# Side chains at the interface of a minibinder and a DNA glycosylase

The target is a putative bacterial 3-methyladenine DNA glycosylase.

Target sequence: MKKRLPREFYSRRKKLPREFYIRPALIVAKDLLGKFIIRQWRGKKIIGKIVETEAYIGPQDKAAHSYNWRRTKRNEAEYLIGGHIYIYLVYGMYWQFNISTSFEGRPECVLIRALESVDTSSPRASGGLRRGVDNLRQHLSFNSSPQLGGLSVLRRSKLKVIPNGPGKLCQYLKLDKSFYGEDVVRGKKIWLADNAYKTKKSDIISAKRIGIDYAQEWARKPWRFYLKDNLFVSKK

Starting binder sequence: MSRRERREARRRMRKEFSELYDLFYELYEKDPRAAPLSNKIDGLVLIARSKKDPDVEEFERRYKELKKELEERIKALS

A model of the two together, with the target as the first chain:
Amino acid sequence: MKKRLPREFYSRRKKLPREFYIRPALIVAKDLLGKFIIRQWRGKKIIGKIVETEAYIGPQDKAAHSYNWRRTKRNEAEYLIGGHIYIYLVYGMYWQFNISTSFEGRPECVLIRALESVDTSSPRASGGLRRGVDNLRQHLSFNSSPQLGGLSVLRRSKLKVIPNGPGKLCQYLKLDKSFYGEDVVRGKKIWLADNAYKTKKSDIISAKRIGIDYAQEWARKPWRFYLKDNLFVSKK
Amino acid sequence: MSRRERREARRRMRKEFSELYDLFYELYEKDPRAAPLSNKIDGLVLIARSKKDPDVEEFERRYKELKKELEERIKALS
Repeated sequence: MKKRLPREFYSRRKKLPREFYIRPALIVAKDLLGKFIIRQWRGKKIIGKIVETEAYIGPQDKAAHSYNWRRTKRNEAEYLIGGHIYIYLVYGMYWQFNISTSFEGRPECVLIRALESVDTSSPRASGGLRRGVDNLRQHLSFNSSPQLGGLSVLRRSKLKVIPNGPGKLCQYLKLDKSFYGEDVVRGKKIWLADNAYKTKKSDIISAKRIGIDYAQEWARKPWRFYLKDNLFVSKK
Repeated sequence: MSRRERREARRRMRKEFSELYDLFYELYEKDPRAAPLSNKIDGLVLIARSKKDPDVEEFERRYKELKKELEERIKALS
């Protein structure tokens, strides 16, 4: 027990303050890499390290829901001061988890695309990073099996969700529409926390955002950021 | 400051603030070393968020200084 990192280690990390989120989305998206998301769920803490983000800079960004100051019931949360959850459903089944950034009334946000899972209940190894890698190894071994159909169905119902994509991380964190507009600075059910270990700029890869081909020249902006060589990144 | 004057000042500050973000992105896209300039925005946000009468003179002074700095650095890169 003492050889494991307890849940208190991760939950006692310094919460990211309001001033972290009121910065421009491009700055926040990079600075979120390596930070923790902590979800209080049914007496337990679900923890993930942010490894992939996308920035949406709002009114001039043809890829953003708020392009040209568009304001709808769907994207209203983008207009909240930085640090509020903008979560929405795509294809009828996949939640997309965003955090608002910038000043109130400027509709910028950062999409969280992938987490490295942190298994705080495992008796196996010390260090959250190692536990996340072990969980991923189990997932990769399973997925390389030639028996896909029936085994995949059974294994899926019993496997821990691997948060290596935007929809999957929402399943991992047990998120749904009820988190729309939640304040992660003041919230008790979900918040973000600093990491004792700083992400090096040399470890950050910039790439095109995914799924925005309709955005013309804005589709080529290198505003997706991810940790180099991290196995949880959804797409390299 | 009256309630109406306070509301009008905050509305103007939001517009000016959004303009600074646009200029910041224009500069930052060309020169990522401009990232520390985003830290000057925090002071402006604190003034704009005041629940009491915001210090409009201080906001406008800082806004003009930062806008000028951003515009000059953008011009130097063009």

Every structure and every effect on binding described here is a computed prediction, not a measurement.

## Binder positions 25 and 28

Is the mutant with p.Tyr25Glu and p.Tyr28Leu predicted to bind better than the starting design? No, worse, so the start remains the reference, our best design so far. Binder Tyr25 lies against target Pro24, Leu26 and Ile57 and hydrogen-bonds to Glu108 and the Ala25 backbone. Binder Tyr28 touches target Leu26 and Ile27 and hydrogen-bonds to Lys30. The mutant cannot be placed reliably, and this pair alone cannot tell us which mutation is responsible.

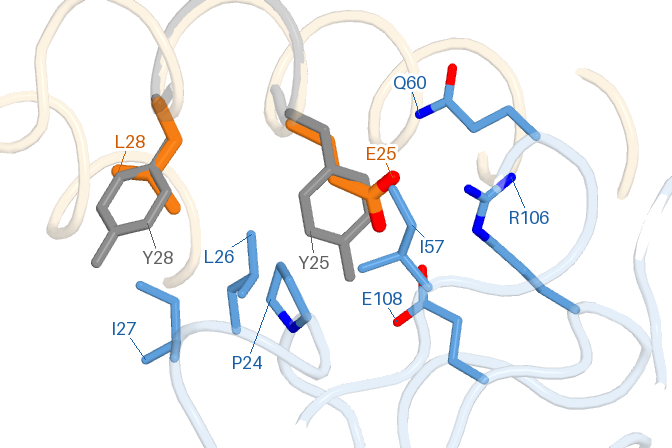
The p.Tyr25Glu, p.Tyr28Leu mutant is laid onto the earlier pose, with old side chains in gray, new ones in orange and target residues, including Leu26 and Glu108, in blue. Only one of the repeated predictions is pictured each time, with dashes for its possible hydrogen bonds; the description keeps to bonds found in a majority of the models.

Is p.Tyr28Leu alone expected to bind less well than the reference? No, far better, and it becomes the reference. The leucine keeps only the contact with target Leu26, while binder Arg49 gains a salt bridge to target Glu19 and touches Ile22. A compact hydrophobic residue may let the helix settle more comfortably. We can now trace the previous loss to p.Tyr25Glu, which probably puts an acid beside target Glu108 where a well-packed ring used to be.

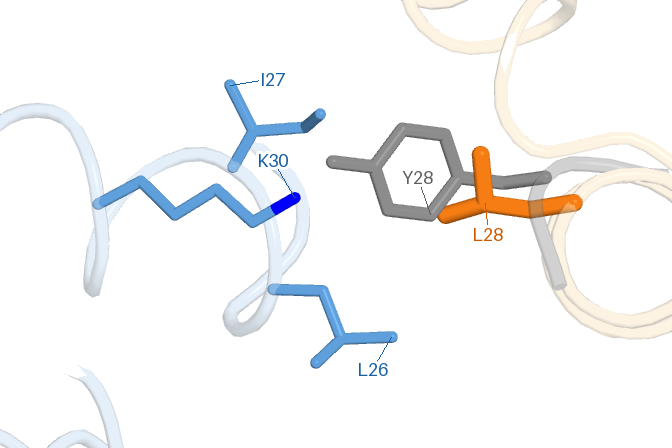
Binder mutation p.Tyr28Leu is shown with target Leu26, Ile27 and Lys30.

## Around target Phe103 and Ile22

Suppose we claim that p.Phe17Asp leaves predicted binding about equal to the reference's. True or false? False: it is far worse. Phe17, on the binder's first helix, rests against target Phe103, and with aspartate there is no dependable pose. A short, charged side chain is presumably a poor partner for that aromatic ring. Phe17 stays.

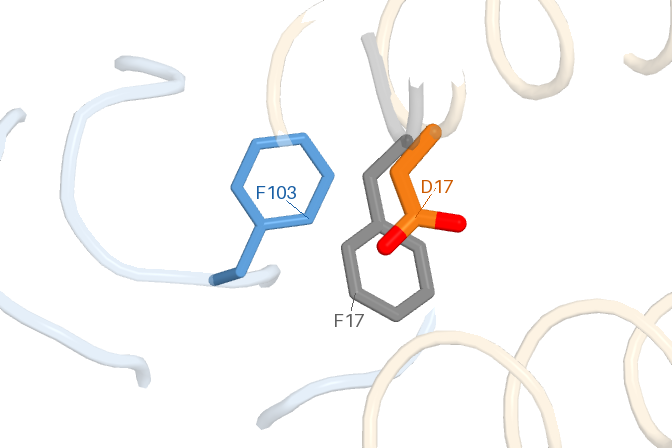
Binder mutation p.Phe17Asp appears beside target Phe103.

Does p.Val45Glu cost us anything in modelled binding? Yes, a great deal, so valine is kept. From the binder's second helix, Val45 touches target Ile22. The mutant's position on the target is uncertain, but a likely problem is the cost of stripping water from a carboxylate to press it against a hydrophobic surface.

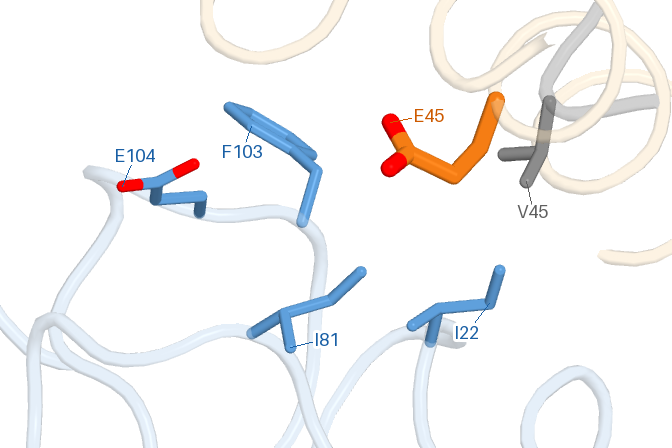
The p.Val45Glu mutant is overlaid on the earlier pose near target Ile22, Ile81 and Phe103.

## Around target Arg106 and Arg23

Is the mutant with p.Tyr21Phe and p.Asp42Asn predicted to be the better binder? No, it is comparable, and neither mutation is kept. Binder Phe21 has the same target neighbours as the tyrosine, including Pro24, Phe103 and Arg106, and binder Asn42 still touches target Arg23. Neither the hydroxyl at 21 nor the charge at 42 seems essential.

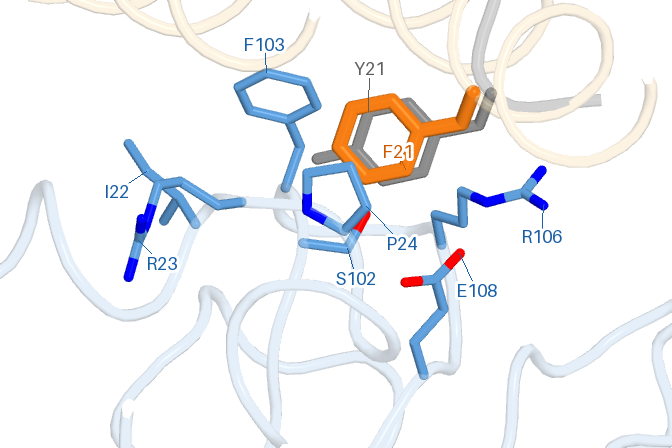
Binder mutation p.Tyr21Phe is drawn among target Pro24, Ser102, Phe103, Arg106 and Glu108.

Should we expect p.Ser18Glu to bind less well than the reference? Yes, far less well, and it is set aside. Binder Ser18 hydrogen-bonds to target Arg106 through both backbone and side chain. Glutamate might look like a natural partner for arginine, yet no trustworthy arrangement emerges. Perhaps its carboxylate cannot be accommodated here, since opposite charges help only when the geometry lets them pair.

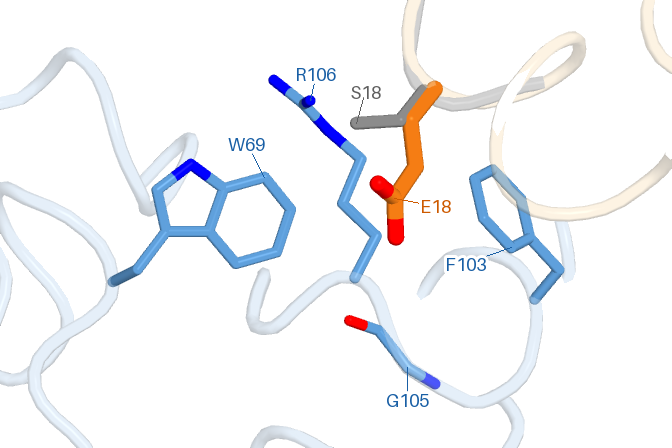
The p.Ser18Glu mutant is laid onto the earlier pose beside target Trp69, Phe103 and Arg106.

True or false: the p.Tyr21Gln mutant and the reference are predicted to bind about equally? False: the mutant does better and becomes the reference. Where the ring only pressed against target Ser102 and Glu108, glutamine hydrogen-bonds to them. Binder Val45 and Ala48 also reach target Phe103, although binder Arg49 loses its salt bridge. The gain could come from the polar amide, from less bulk, or from both.

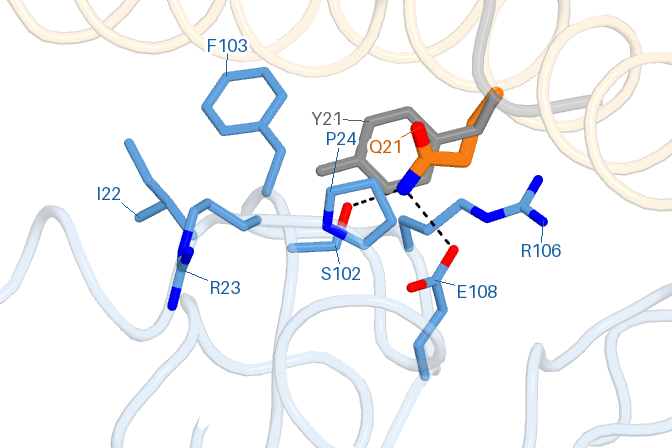
Binder mutation p.Tyr21Gln is shown with target Pro24, Ser102, Arg106 and Glu108.

Is there a price in predicted binding for p.Asp22Met? Yes, a large one, so Asp22 stays. The binder's aspartate touches target Gln60 and forms a salt bridge with Arg106. Methionine keeps Gln60 and reaches target Trp218, but cannot make the bridge. Binder Ser18 also loses its backbone bond to Arg106 and its contact with target Trp69, and binder Arg14 loses its salt bridge to target Glu104. The damage may reflect this wider loosening more than the missing charge alone.

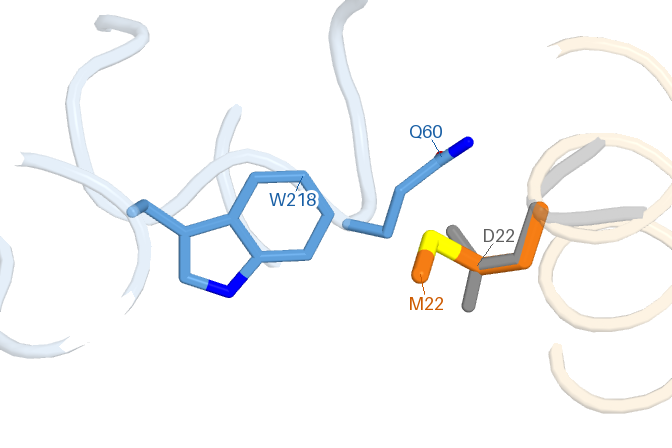
For p.Asp22Met, the old binder is laid onto the new pose beside target Gln60 and Trp218.

Does p.Ser18Val give the better predicted binder? No, a far worse one, and the reference stands. Valine touches target Arg106, but serine's hydrogen bonds to it and the contact with target Trp69 disappear, and the binder shifts. A nonpolar side chain that branches close to the backbone may fit poorly against this loop.

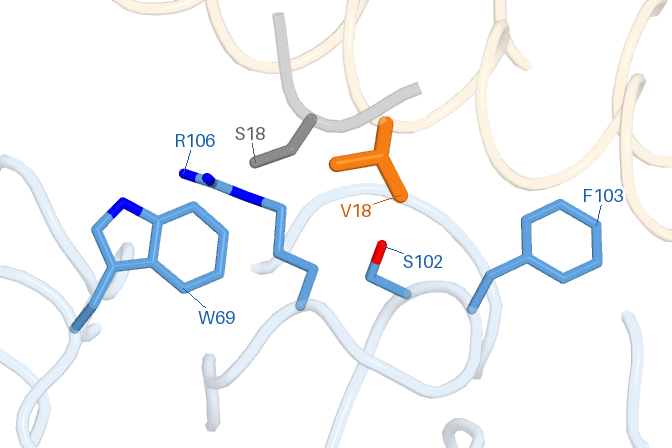
Binder mutation p.Ser18Val appears with target Trp69, Ser102, Phe103 and Arg106.

Is the mutant with p.Ser18His and p.Asp42Leu modelled to bind less well than the reference? No, it does better, and both mutations are carried forward. Binder His18 preserves the hydrogen bonds to target Arg106 while lying against Trp69, Phe103 and Arg106 itself. Binder Leu42 extends beyond target Arg23 to Glu19 and Ile22, and binder Leu46 now meets Glu19 too. Added packing at either site could explain the gain, so neither mutation can take sole credit.

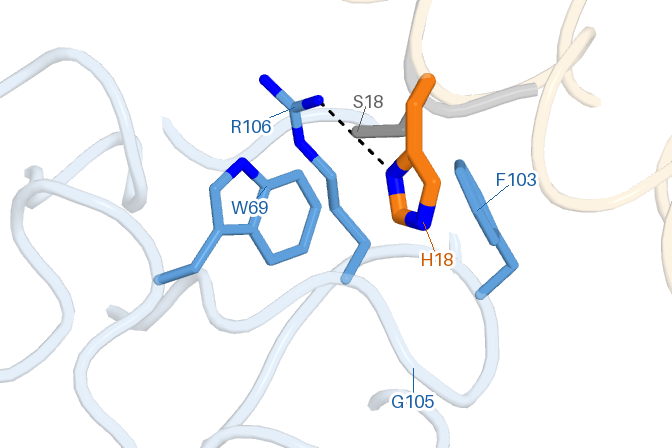
Binder mutation p.Ser18His is drawn with target Trp69, Phe103, Gly105 and Arg106.

Would it be true to say that p.His18Phe with p.Ser38Glu leaves computed binding about the same? No, it is worse, and both are dropped. Binder Phe18 touches target Phe103, Gly105 and Arg106 but gives up the hydrogen bonds and the Trp69 contact. On the second helix, binder Glu38 loses serine's contact with target Pro24 and approaches the negative charge of target Asp31. Either change could hurt.

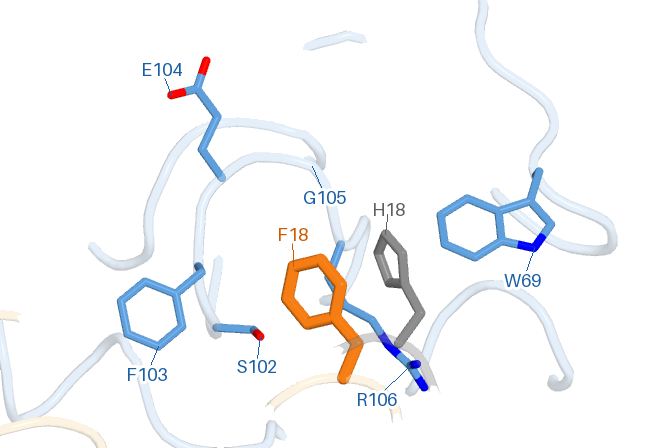
Binder mutation p.His18Phe is shown among target Trp69, Phe103, Gly105 and Arg106.

Do we give up any predicted binding with p.Leu42Tyr? Yes, and leucine stays. Tyrosine still meets target Glu19 and Ile22 but loses Arg23, and binder Leu46 parts from Glu19. New polar links from binder Arg14 and Arg49 to target Glu104 apparently do not compensate. The rigid ring may be too bulky for this spot.

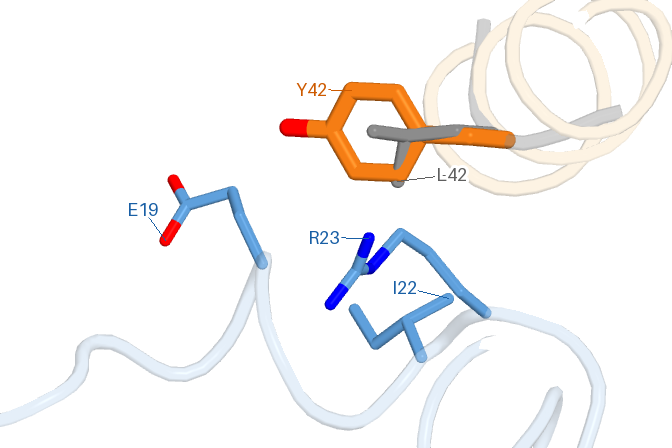
Binder mutation p.Leu42Tyr appears beside target Glu19, Ile22 and Arg23.

Is the mutant with p.Gln21Thr and p.Asp22Tyr predicted to outdo the reference? No, it is comparable, and the reference is retained. Binder Thr21 touches only target Arg106, while binder Tyr22 keeps target Gln60 without a salt bridge. Binder His18 also loses its hydrogen bonds to Arg106. In return, binder Arg14 bonds to the backbone of target Glu104, and binder Ile41 meets target Pro24. These contacts do not readily explain the tie, but it suggests that none of the lost polar bonds is indispensable.

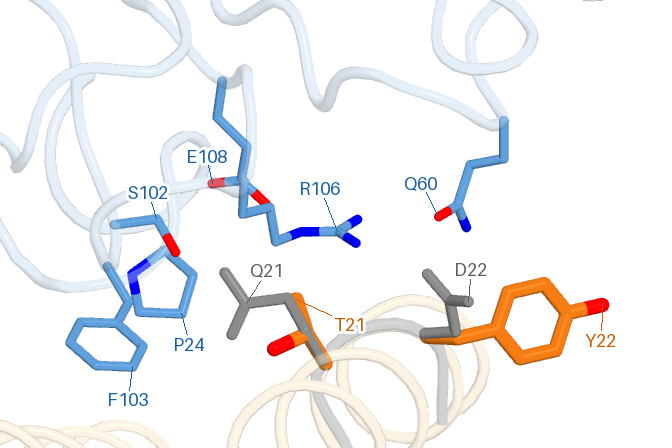
Binder mutations p.Gln21Thr and p.Asp22Tyr are drawn with target Gln60, Ser102, Arg106 and Glu108.

## Target Phe103 and the stretch from Glu19 to Ile27

Is the mutant with p.Phe17Leu and p.Phe24Met expected to bind less well? No, about as well, though neither mutation is carried forward. Binder Leu17 still rests on target Phe103, which suggests that hydrophobicity matters more there than aromaticity. Binder Met24 only grazes target Pro24, where phenylalanine covered both Pro24 and Ile27. Binder Ala35 now reaches Ile27, which may offset some of that loss.

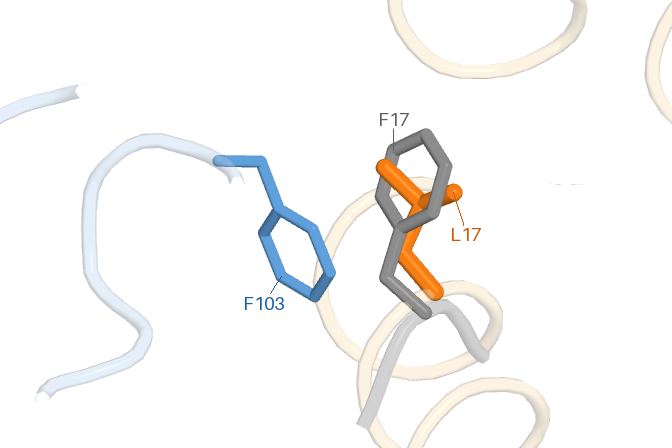
Binder mutation p.Phe17Leu is shown against target Phe103.

Take the claim that p.Ala35Leu with p.Leu46Phe matches the reference in predicted binding. Does it hold? No, the mutant is worse, and neither mutation is kept. Binder Leu35 presses on target Ile27, which alanine only brushes, and binder Phe46 touches target Ile22 as well as Glu19. However, binder Leu42 loses Glu19, and binder His18 loses its side-chain hydrogen bond to target Arg106. The extra bulk may improve local contact at the expense of the overall fit.

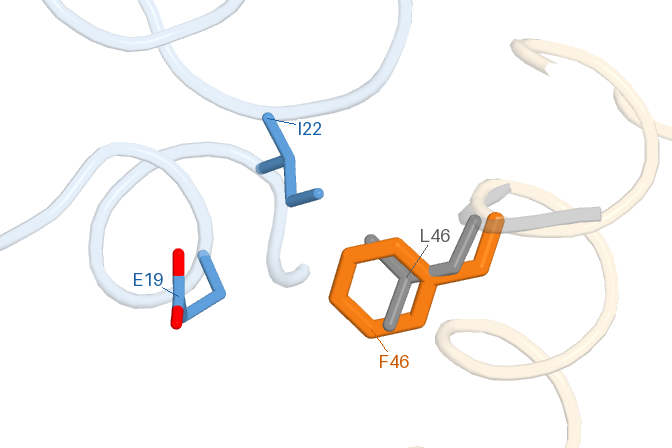
Binder mutation p.Leu46Phe appears with target Glu19 and Ile22.

## The whole interface

The best design of the series carries p.Ser18His, p.Tyr21Gln, p.Tyr28Leu and p.Asp42Leu. It is predicted to bind far better than the start, and its interface is modelled with confidence.

Its sequence is: MSRRERREARRRMRKEFHELQDLFYELLEKDPRAAPLSNKILGLVLIARSKKDPDVEEFERRYKELKKELEERIKALS

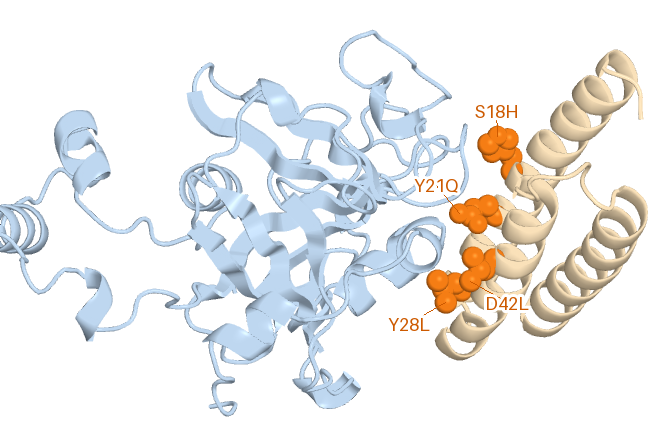
The final complex has the target in pale blue, the binder in pale orange and the side chains that differ from the start as orange spheres.

What, then, does this target want? On the binder's first helix, the predictions favor a hydrophobic residue at 17 against target Phe103, tyrosine at 25 against target Leu26 and Glu108, and leucine over tyrosine at 28. Facing target Arg106, they favor histidine or serine at binder position 18, glutamine over an aromatic ring at 21, and aspartate at 22, although Thr21 with Tyr22 does about as well. On the second helix, they favor the medium-sized hydrophobic residues Leu42 and Val45 around target Ile22.

The predictions argue against acids at binder positions 17, 18, 25 and 45, and against Val18, Met22 and Tyr42. They also disfavor Phe18 with Glu38 and Leu35 with Phe46, each judged only as a pair.